The target is a Pseudomonas protein annotated as glutamate 5-kinase, and the sequence used may be just one domain of it. The binding site runs from a polar loop along a helical stretch rich in hydrophobic side chains, and onto neighboring strands and loops.

Target sequence: MTRRLGPATTKPPAAGAGSSTKSEVSVRDEMQAIFGQMFDSVFSESVTSFAGEYPGPGVFDPVTETTTSQPVRYSGRGVFHNYEANRIDGINILVGDIQLIALINEVSDQPAVGHELSTTDVVPILGGPLAGYRIVRVGGDPAGVHHDLQLRKA

Starting design, a helical minibinder of 79 residues: DSEDLIERILEILRELIKKIDSPEVLQKVFSIVDPLFDGIELLEEGGEGVSDDDLDEAFEDIESELEELLKAVSKNQSR

Predicted structure:
């Protein structure tokens, strides 16, 4: 074995007894699997696919002496939801802001403030596609299971 | 112990996802399990500043809240 990182096996071979020591790391993975199954089955009609977009890195053309960029696009799916009225303060959360709950392993890039989001399918709470919305806040959980994105119409 | 409690929590979640049919209930589930993620990080760091009994109590509270939610969701469907 060329990889002796097995622990430099400084630890005793109580592998059978220590097999459960990694349960904390596997809990995140298992929760993502559990919620992913829910998105595929019970929630499948509430889940909507979306596209995100932001400007890519600039590319300098030394011939024209101009910098241009191409948009970067990514995809995901999630549940779009209205904020409750008692949370809308007109400062941090505005009327018409939308919450998007998505699983981190299902979004193909890292969402960030300023990214534009859209859908082609109908978003149930809107009765039509989402268009012209931008991310104004990126949240989630410390274990890395889900994104909690606040969207605002631009 | 904590590992047993965590496994019981996951078992309740597996039952809940079969019955959750609204975004409001989904948000409630994330609210209930949010402290679980903090508790797992403390276990990985060795639990400095938090007793094992306090951590077990936090996991028991999470388990109890999920059981109550499961019962509530199940009652609506049993009719």
């Amino acid at each position: 074995m060329t990889r002796r990182l097995g622990p430099a096996t400084t630890k005793p071979p109580a592998a059978g007894a220590g097999s459960s020591t990694k349960s904390e790391v596997s809990v995140r993975d298992e929760m993502q699997a559990i919620f992913g199954q829910m998105f595929d089955s019970v929630f499948s009609e509430s889940v909507t696919s979306f596209a995100g977009e932001y400007p890519g890195p600039g590319v300098f053309d030394p011939v024209t002496e101009t910098t241009t960029s191409q948009p970067v696009r990514y995809s995901g799916r999630g549940v779009f939801h209205n904020y409750e009225a008692n949370r809308i303060d007109g400062i941090n959360i505005l009327v018409g802001d939308i919450q998007l709950i998505a699983l981190i392993n299902e979004v193909s890039d890292q969402p960030a403030v300023g990214h534009e989001l859209s859908t082609t399918d109908v978003v149930p709470i809107l009765g039509g596609p989402l268009a012209g919305y931008r991310i104004v806040r990126v949240g989630g959980d410390p274990a890395g299971v889900h994104h909690d994105l606040q969207l605002r119409k631009a | 112990d904590s590992e047993d409690l965590i496994e019981r929590i996951l078992e309740i979640l597996r039952e809940l996802i079969k019955k959750i049919d609204s975004p409001e209930v989904l948000q409630k589930v994330f609210s209930i399990v949010d402290p679980l993620f903090d508790g797992i990080e403390l276990l990985e760091e060795g639990g400095e500043g938090v007793s094992d009994d306090d951590l077990d109590e936090a996991f028991e509270d999470i388990e109890s809240e999920l059981e109550e939610l499961l019962k509530a969701v199940s009652k609506n469907q049993s009719r």

The binder initially met this site with its first two helices. On the first, Leu10, Leu13 and Ile17 lay along target Val27, Met31, Ile34 and Met38, while Arg14 formed a salt bridge with target Glu30. On the second, Leu26 and Phe30 covered target Phe35, and Pro23 and Gln27 reached the strands. All structures and binding outcomes described here were predicted by computation, and none was measured. Each variant was compared with the parent sequence, the best design up to that point, and every change refers to the binder.

The first variant changed Ile17 to Thr, Ser22 to Asn and Glu24 to Trp, and was predicted to be neutral. Thr17, branched like isoleucine, kept the packing on target Ile34 and Met38 and added Phe35. Asn22 only grazed target Phe43, as serine had, while Trp24 reached target Tyr83 and Glu84. The new contacts brought no net gain, and the parent sequence stayed.

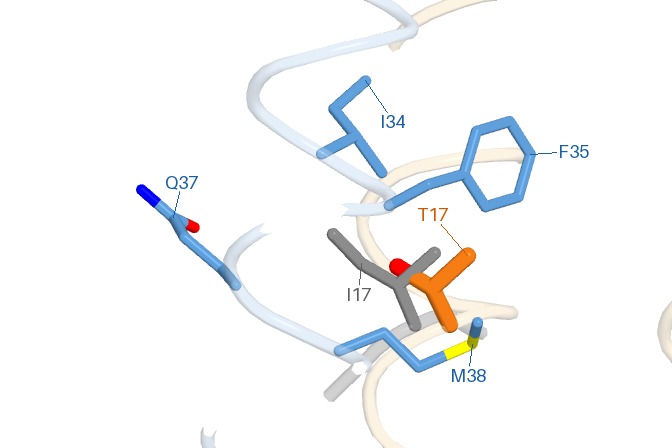
Ile17 to Thr beside target Ile34, Phe35 and Met38, with the old side chain gray, the new one orange and target residues blue. Each close-up shows one of several predicted models, with close polar atoms joined by dashes; only those that persist from model to model count as bonds in the text.

Changing Pro23 to Val, Phe37 to Gly and Leu43 to Lys was predicted to be strongly deleterious. The binder could no longer be placed reliably on the target. Phe37 had rested against target Met31, Asp141, Ala143 and Val145. Glycine removes that packing and tends to weaken helices, making it the likeliest cause, although it was not tested alone.

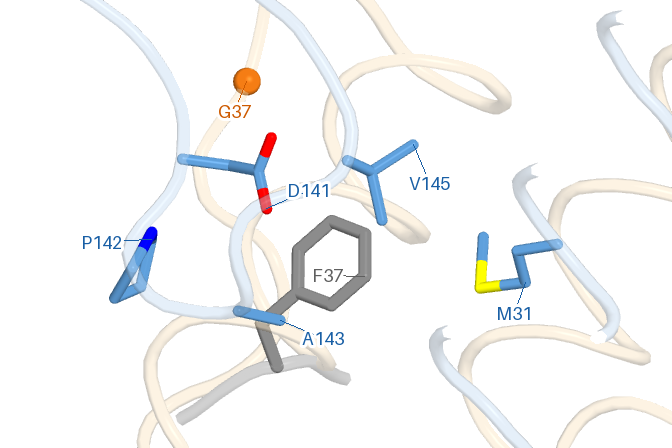
Phe37 to Gly, superimposed on the parent's pose, near target Met31, Asp141, Ala143 and Val145.

Glu24 to Leu with Phe30 to Gln was predicted to destabilize the complex severely, again leaving the binding pose uncertain. Binder Glu24 had only brushed target His81, whereas Phe30 had packed against target Phe35, Ile101 and His146. Putting a polar amide into this largely hydrophobic patch probably did more of the damage.

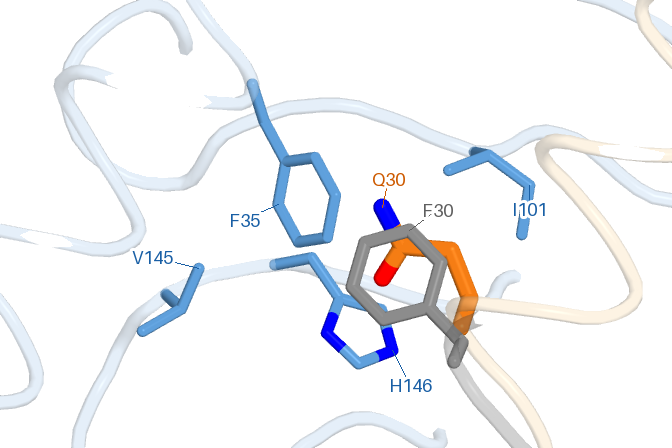
Phe30 to Gln among target Phe35, Ile101, Val145 and His146.

Pro23 to Ile with Glu41 to Arg was predicted to be beneficial, and this variant became the parent sequence. Ile23 retained proline's contacts with target Val79 and His81, offering them a larger hydrophobic side chain. Glu41 had hardly reached target Pro142, but Arg41 packed against target Glu24 and formed a salt bridge with it. Either change could explain the gain.

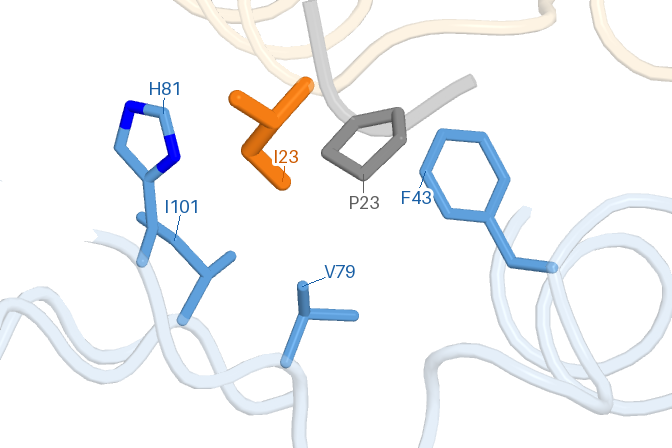
Pro23 to Ile near target Phe43, Val79, His81 and Ile101.

Glu45 to Leu was predicted to be neutral and was not kept. Neither side chain at this second-helix position made a lasting contact with the target, so the added hydrophobic surface apparently had no partner.

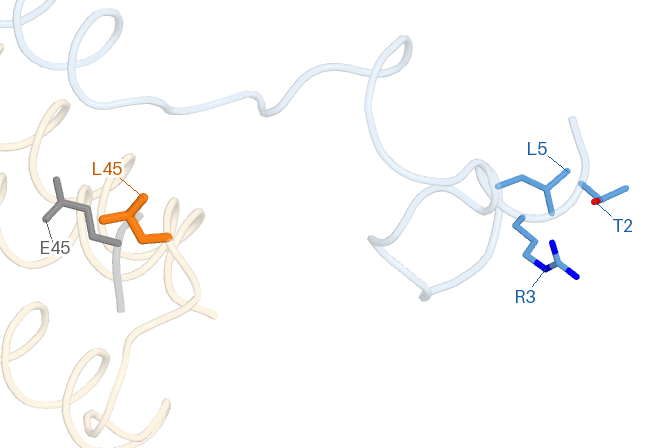
Glu45 to Leu, with target Thr2, Arg3 and Leu5.

Shortening Glu3 to Asp was predicted to stabilize the complex, and the change was carried forward. At the start of the first helix, glutamate had only skimmed the target loop of Ser20, Thr21 and Lys22. Aspartate hydrogen-bonded to Ser20 and Thr21, including the Thr21 backbone, and packed against Lys22. The shorter side chain seems to have held the same charge at a better distance.

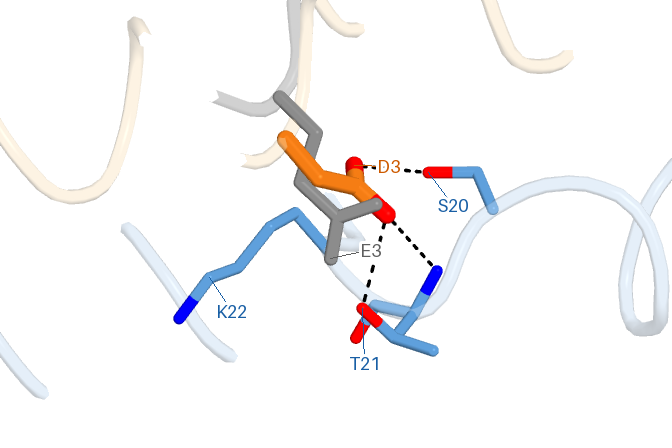
Glu3 to Asp beside target Ser20, Thr21 and Lys22.

The combination of Asp34 to Glu and Glu44 to His was predicted to be deleterious. Binder residue 34 lost its packing on target Pro142. Glu44 had leaned on target Ser23 and hydrogen-bonded to the backbone of target Glu24, whereas histidine bonded to the Lys22 backbone instead. Removing the nearness of two negative charges evidently did not make up for the losses.

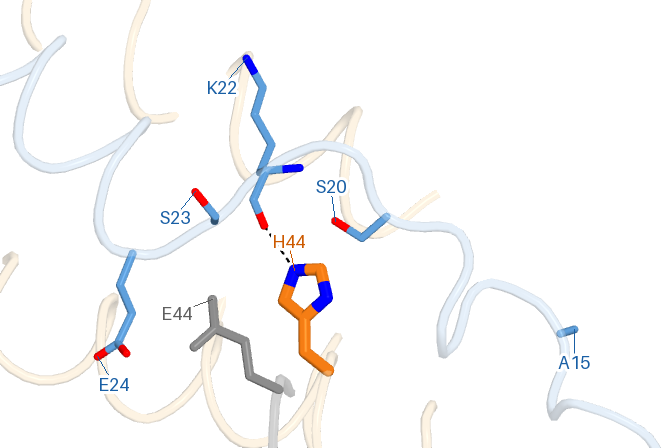
Glu44 to His near target Lys22, Ser23 and Glu24.

Leu10 to Ile, made alone, was predicted to destabilize the complex greatly. Leucine had packed on target Glu30, while isoleucine made only glancing contact with target Val27, Glu30 and Ile34. Branching nearer the backbone may have fitted poorly in this parent sequence, but so small a shift hardly explains the size of the loss.

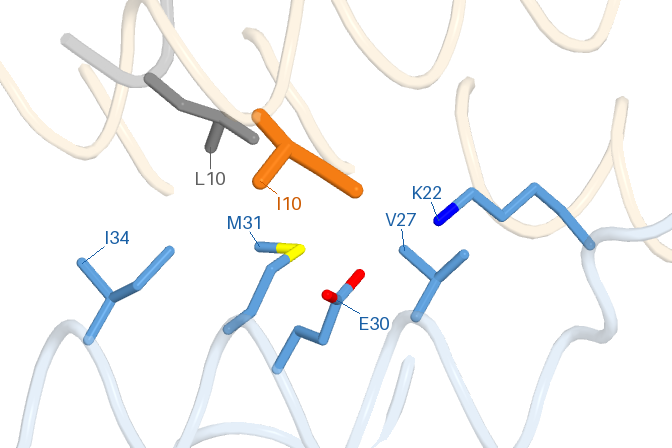
Leu10 to Ile near target Val27, Glu30, Met31 and Ile34.

Ile23 to Phe with Gln27 to His was predicted to be deleterious. The phenyl ring kept target Val79 and His81 and reached Ile101, but gave up Phe43. His27 retained just a faint contact with target Gln99, where glutamine had also brushed Ile101 and Asp148. Rigid rings may suit this strand surface less well, though the two effects could not be separated.

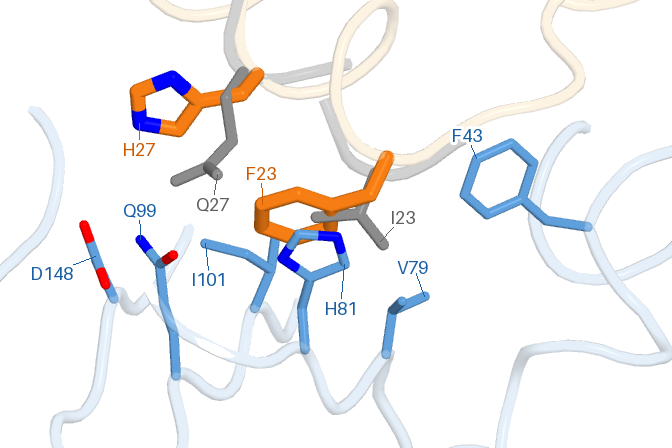
Ile23 to Phe and Gln27 to His, with target Phe43, Val79, His81, Gln99 and Ile101.

Phe37 to Leu was predicted to be beneficial and entered the parent sequence. Leucine kept the contacts with target Val27, Arg28 and Met31, and exchanged Ala143 and Val145 for Glu24 and Gly144. Meanwhile, binder Leu13 shifted from target Met31 to Phe35. Taken with the glycine variant, this suggests that position 37 needed hydrophobic bulk, but seated better with less than a phenyl ring.

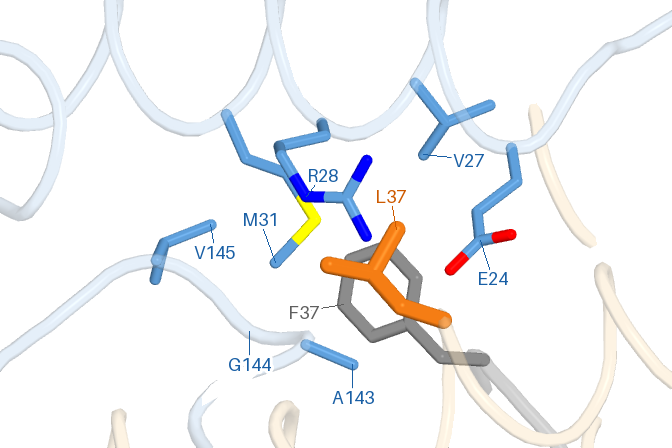
Phe37 to Leu between target Val27, Arg28 and Met31 and the loop from Ala143 to Val145.

Changing Ile17 to Met and Leu43 to Asn was predicted to destabilize the complex. Methionine met the same target residues as isoleucine, namely Ile34, Phe35 and Met38, and Asn43 lost only a marginal contact with target Ser20. The contacts offer little explanation, although methionine's flexibility or asparagine's poor helix propensity could have contributed.

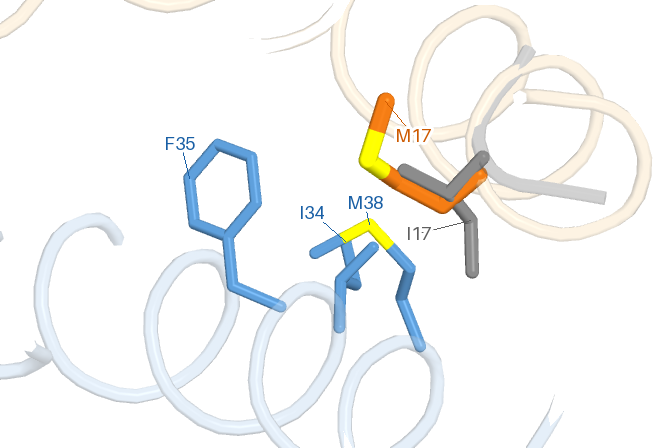
Ile17 to Met against target Ile34, Phe35 and Met38.

Leu13 to Trp with Ile40 to Ser was predicted to be highly deleterious. Tryptophan added target Met31 to leucine's contacts with Ile34 and Phe35. Serine, however, kept only target Glu24, losing Ser23 and Val27, and binder Asp3 lost its bond to the target Thr21 backbone. Crowding at position 13 and a gap at position 40 are both plausible causes.

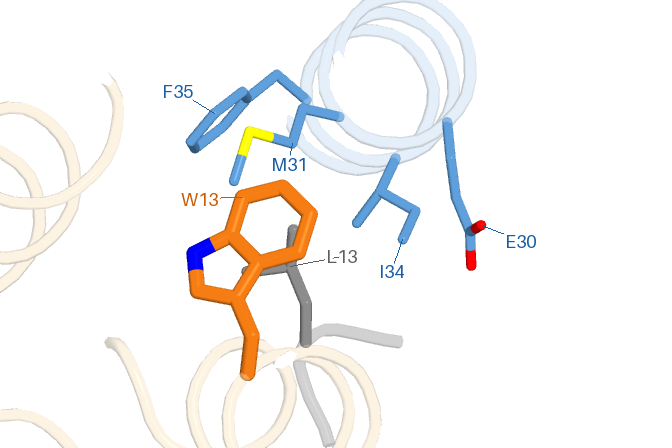
Leu13 to Trp beside target Glu30, Met31, Ile34 and Phe35.

A variant carrying Leu13 to Met and Glu44 to Asp was predicted to destabilize the complex markedly. Met13 also added target Met31, while binder Ile17 lost target Phe35. Asp44 gave up the packing on target Ser23 and the hydrogen bond to the target Glu24 backbone. Glutamate's reach may therefore matter here, though methionine could share the blame.

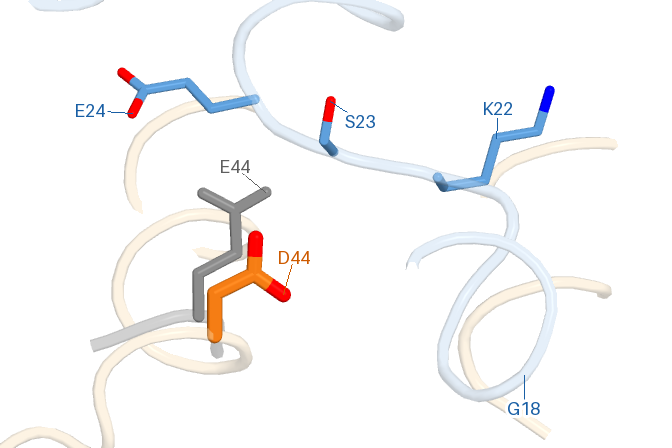
Glu44 to Asp near target Lys22, Ser23 and Glu24.

On its own, Leu13 to Val was predicted to be deleterious. The shorter side chain still touched target Phe35 but no longer packed on Ile34, suggesting that it covered the hydrophobic face of the target helix less fully.

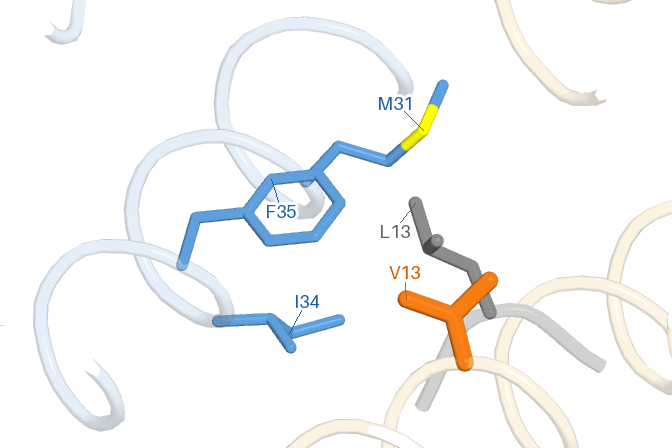
Leu13 to Val beside target Met31, Ile34 and Phe35.

Together, Leu10 to Ile, Ile17 to Thr and Leu43 to Arg were predicted to stabilize the complex, and all three were carried forward. Ile10 packed on target Glu30 and Met31, which leucine had only grazed in this parent sequence, and Thr17 preserved the contacts with target Ile34, Phe35 and Met38. Arg43 replaced a faint touch on target Ser20 with a hydrogen bond to the Lys22 backbone. No single change could be credited. Ile10 had been very costly earlier, so its effect apparently depended on the surrounding sequence, which now also included Leu37.

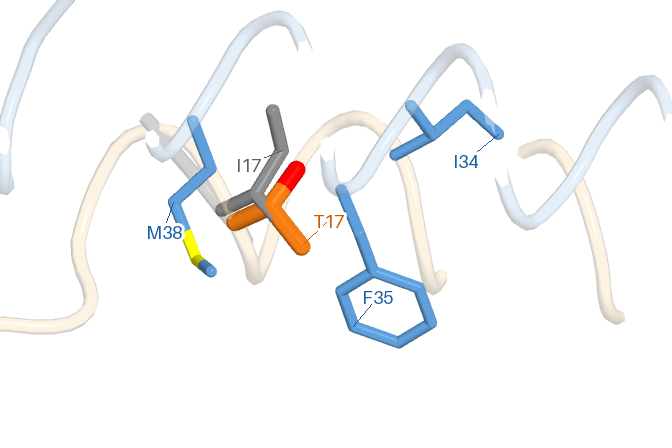
Ile17 to Thr against target Ile34, Phe35 and Met38.

Leu13 to Val, Gln27 to Leu and Asp34 to Asn were jointly predicted to be neutral, leaving the parent sequence in place. Val13 again lost target Ile34, and Leu27 packed on target Ile101. Asn34 hydrogen-bonded to target Asp141, where aspartate had faced a like charge. That relief may have offset losses elsewhere.

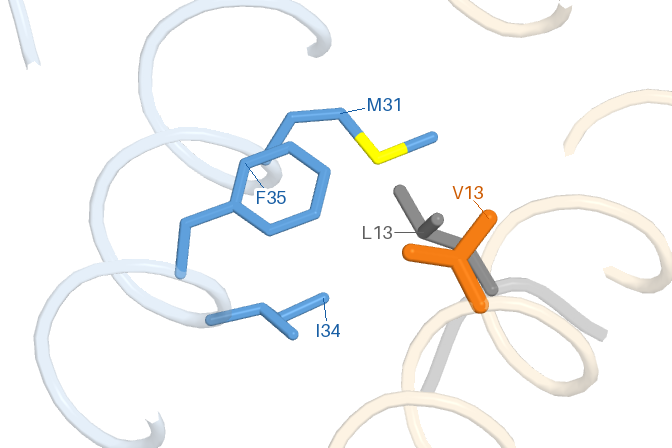
Leu13 to Val, with target Met31, Ile34 and Phe35.

Leu5 to Thr was predicted to be neutral and was not adopted. This first-helix position had no persistent contact with the target in either form.

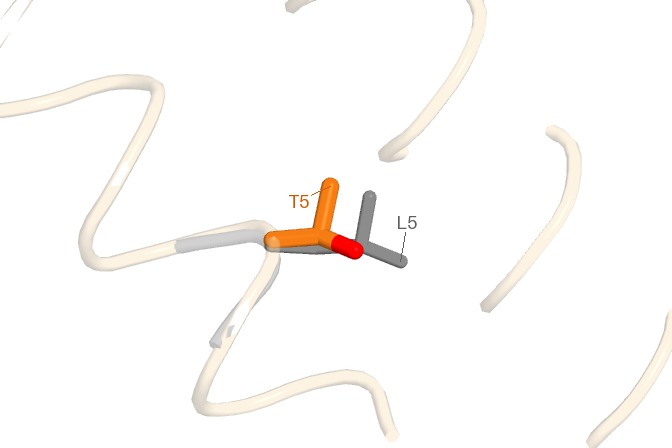
Leu5 to Thr, with no target residue near enough to draw.

Tested alone, Gln27 to Leu was predicted to be deleterious. Leucine packed on target Ile101, where glutamine had lightly touched both Gln99 and Ile101. However, binder Leu13 lost target Met31, Thr17 lost Phe35 and Ile23 lost Ile101. In this setting, the local gain seems to have disturbed the wider fit.

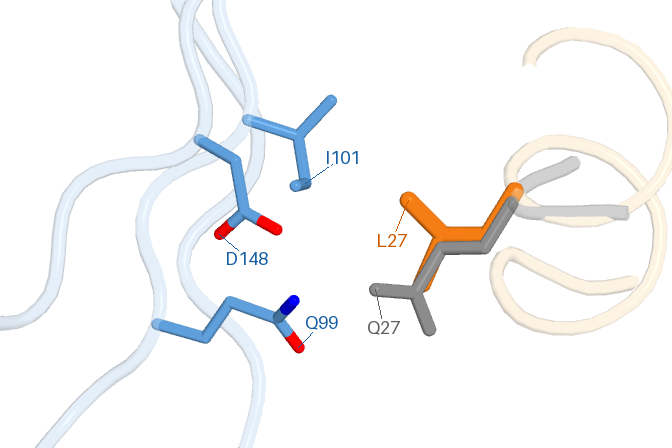
Gln27 to Leu near target Gln99, Ile101 and Asp148.

Asp52 to Glu was predicted to be neutral and was left out. It conserved the charge at a third-helix position where neither residue engaged the target.

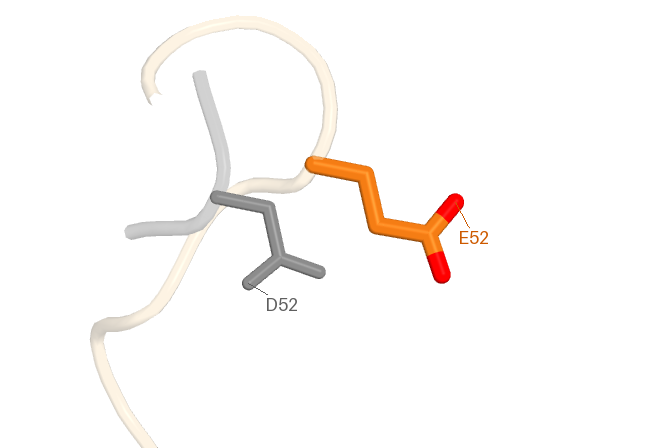
Asp52 to Glu, with no target residue within drawing range.

The best design overall carried Asp3, Ile10, Thr17, Ile23, Leu37, Arg41 and Arg43. It was predicted to form a far more stable complex than the starting design, with a confidently modelled interface.

Final design: DSDDLIERIIEILRELTKKIDSIEVLQKVFSIVDPLLDGIRLREEGGEGVSDDDLDEAFEDIESELEELLKAVSKNQSR

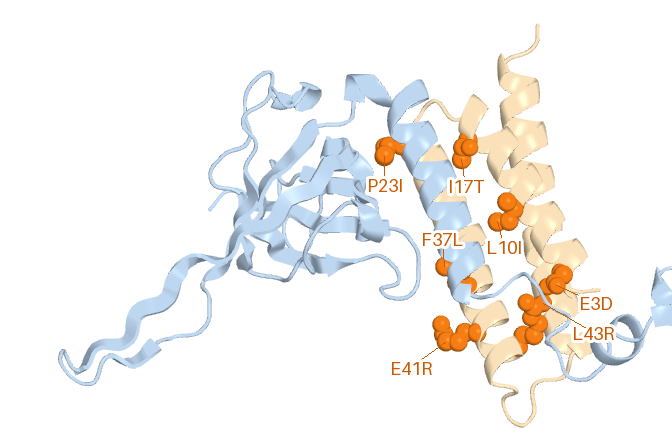
The final complex, with the target pale blue, the binder pale orange and side chains that differ from the start as orange spheres.

For this target, the predictions favor a closely fitted hydrophobic center over target Met31, Ile34, Phe35, Met38 and Phe43. Binder Leu13, Ile20, Leu26, Val29, Phe30 and Val33 supplied most of it, with a compact branched side chain, isoleucine or threonine, at position 17. Medium aliphatic residues suited the flanks: Ile23 against the strands, and Leu37 and Ile40 around target Val27. Whether position 10 was better served by leucine or isoleucine depended on context.

At the rim, the predictions favor polar side chains of the right length: a short aspartate at position 3, a longer glutamate at 44, and arginines at 14, 41 and 43 to meet target Glu30, Glu24 and the Lys22 backbone. They argue against replacing Leu13, putting leucine alone at 27, or using the small or polar substitutes tried at 30, 37 and 40, though much of this evidence came from combined changes. Changes at the noncontacting positions 5, 45 and 52 offered no predicted gain.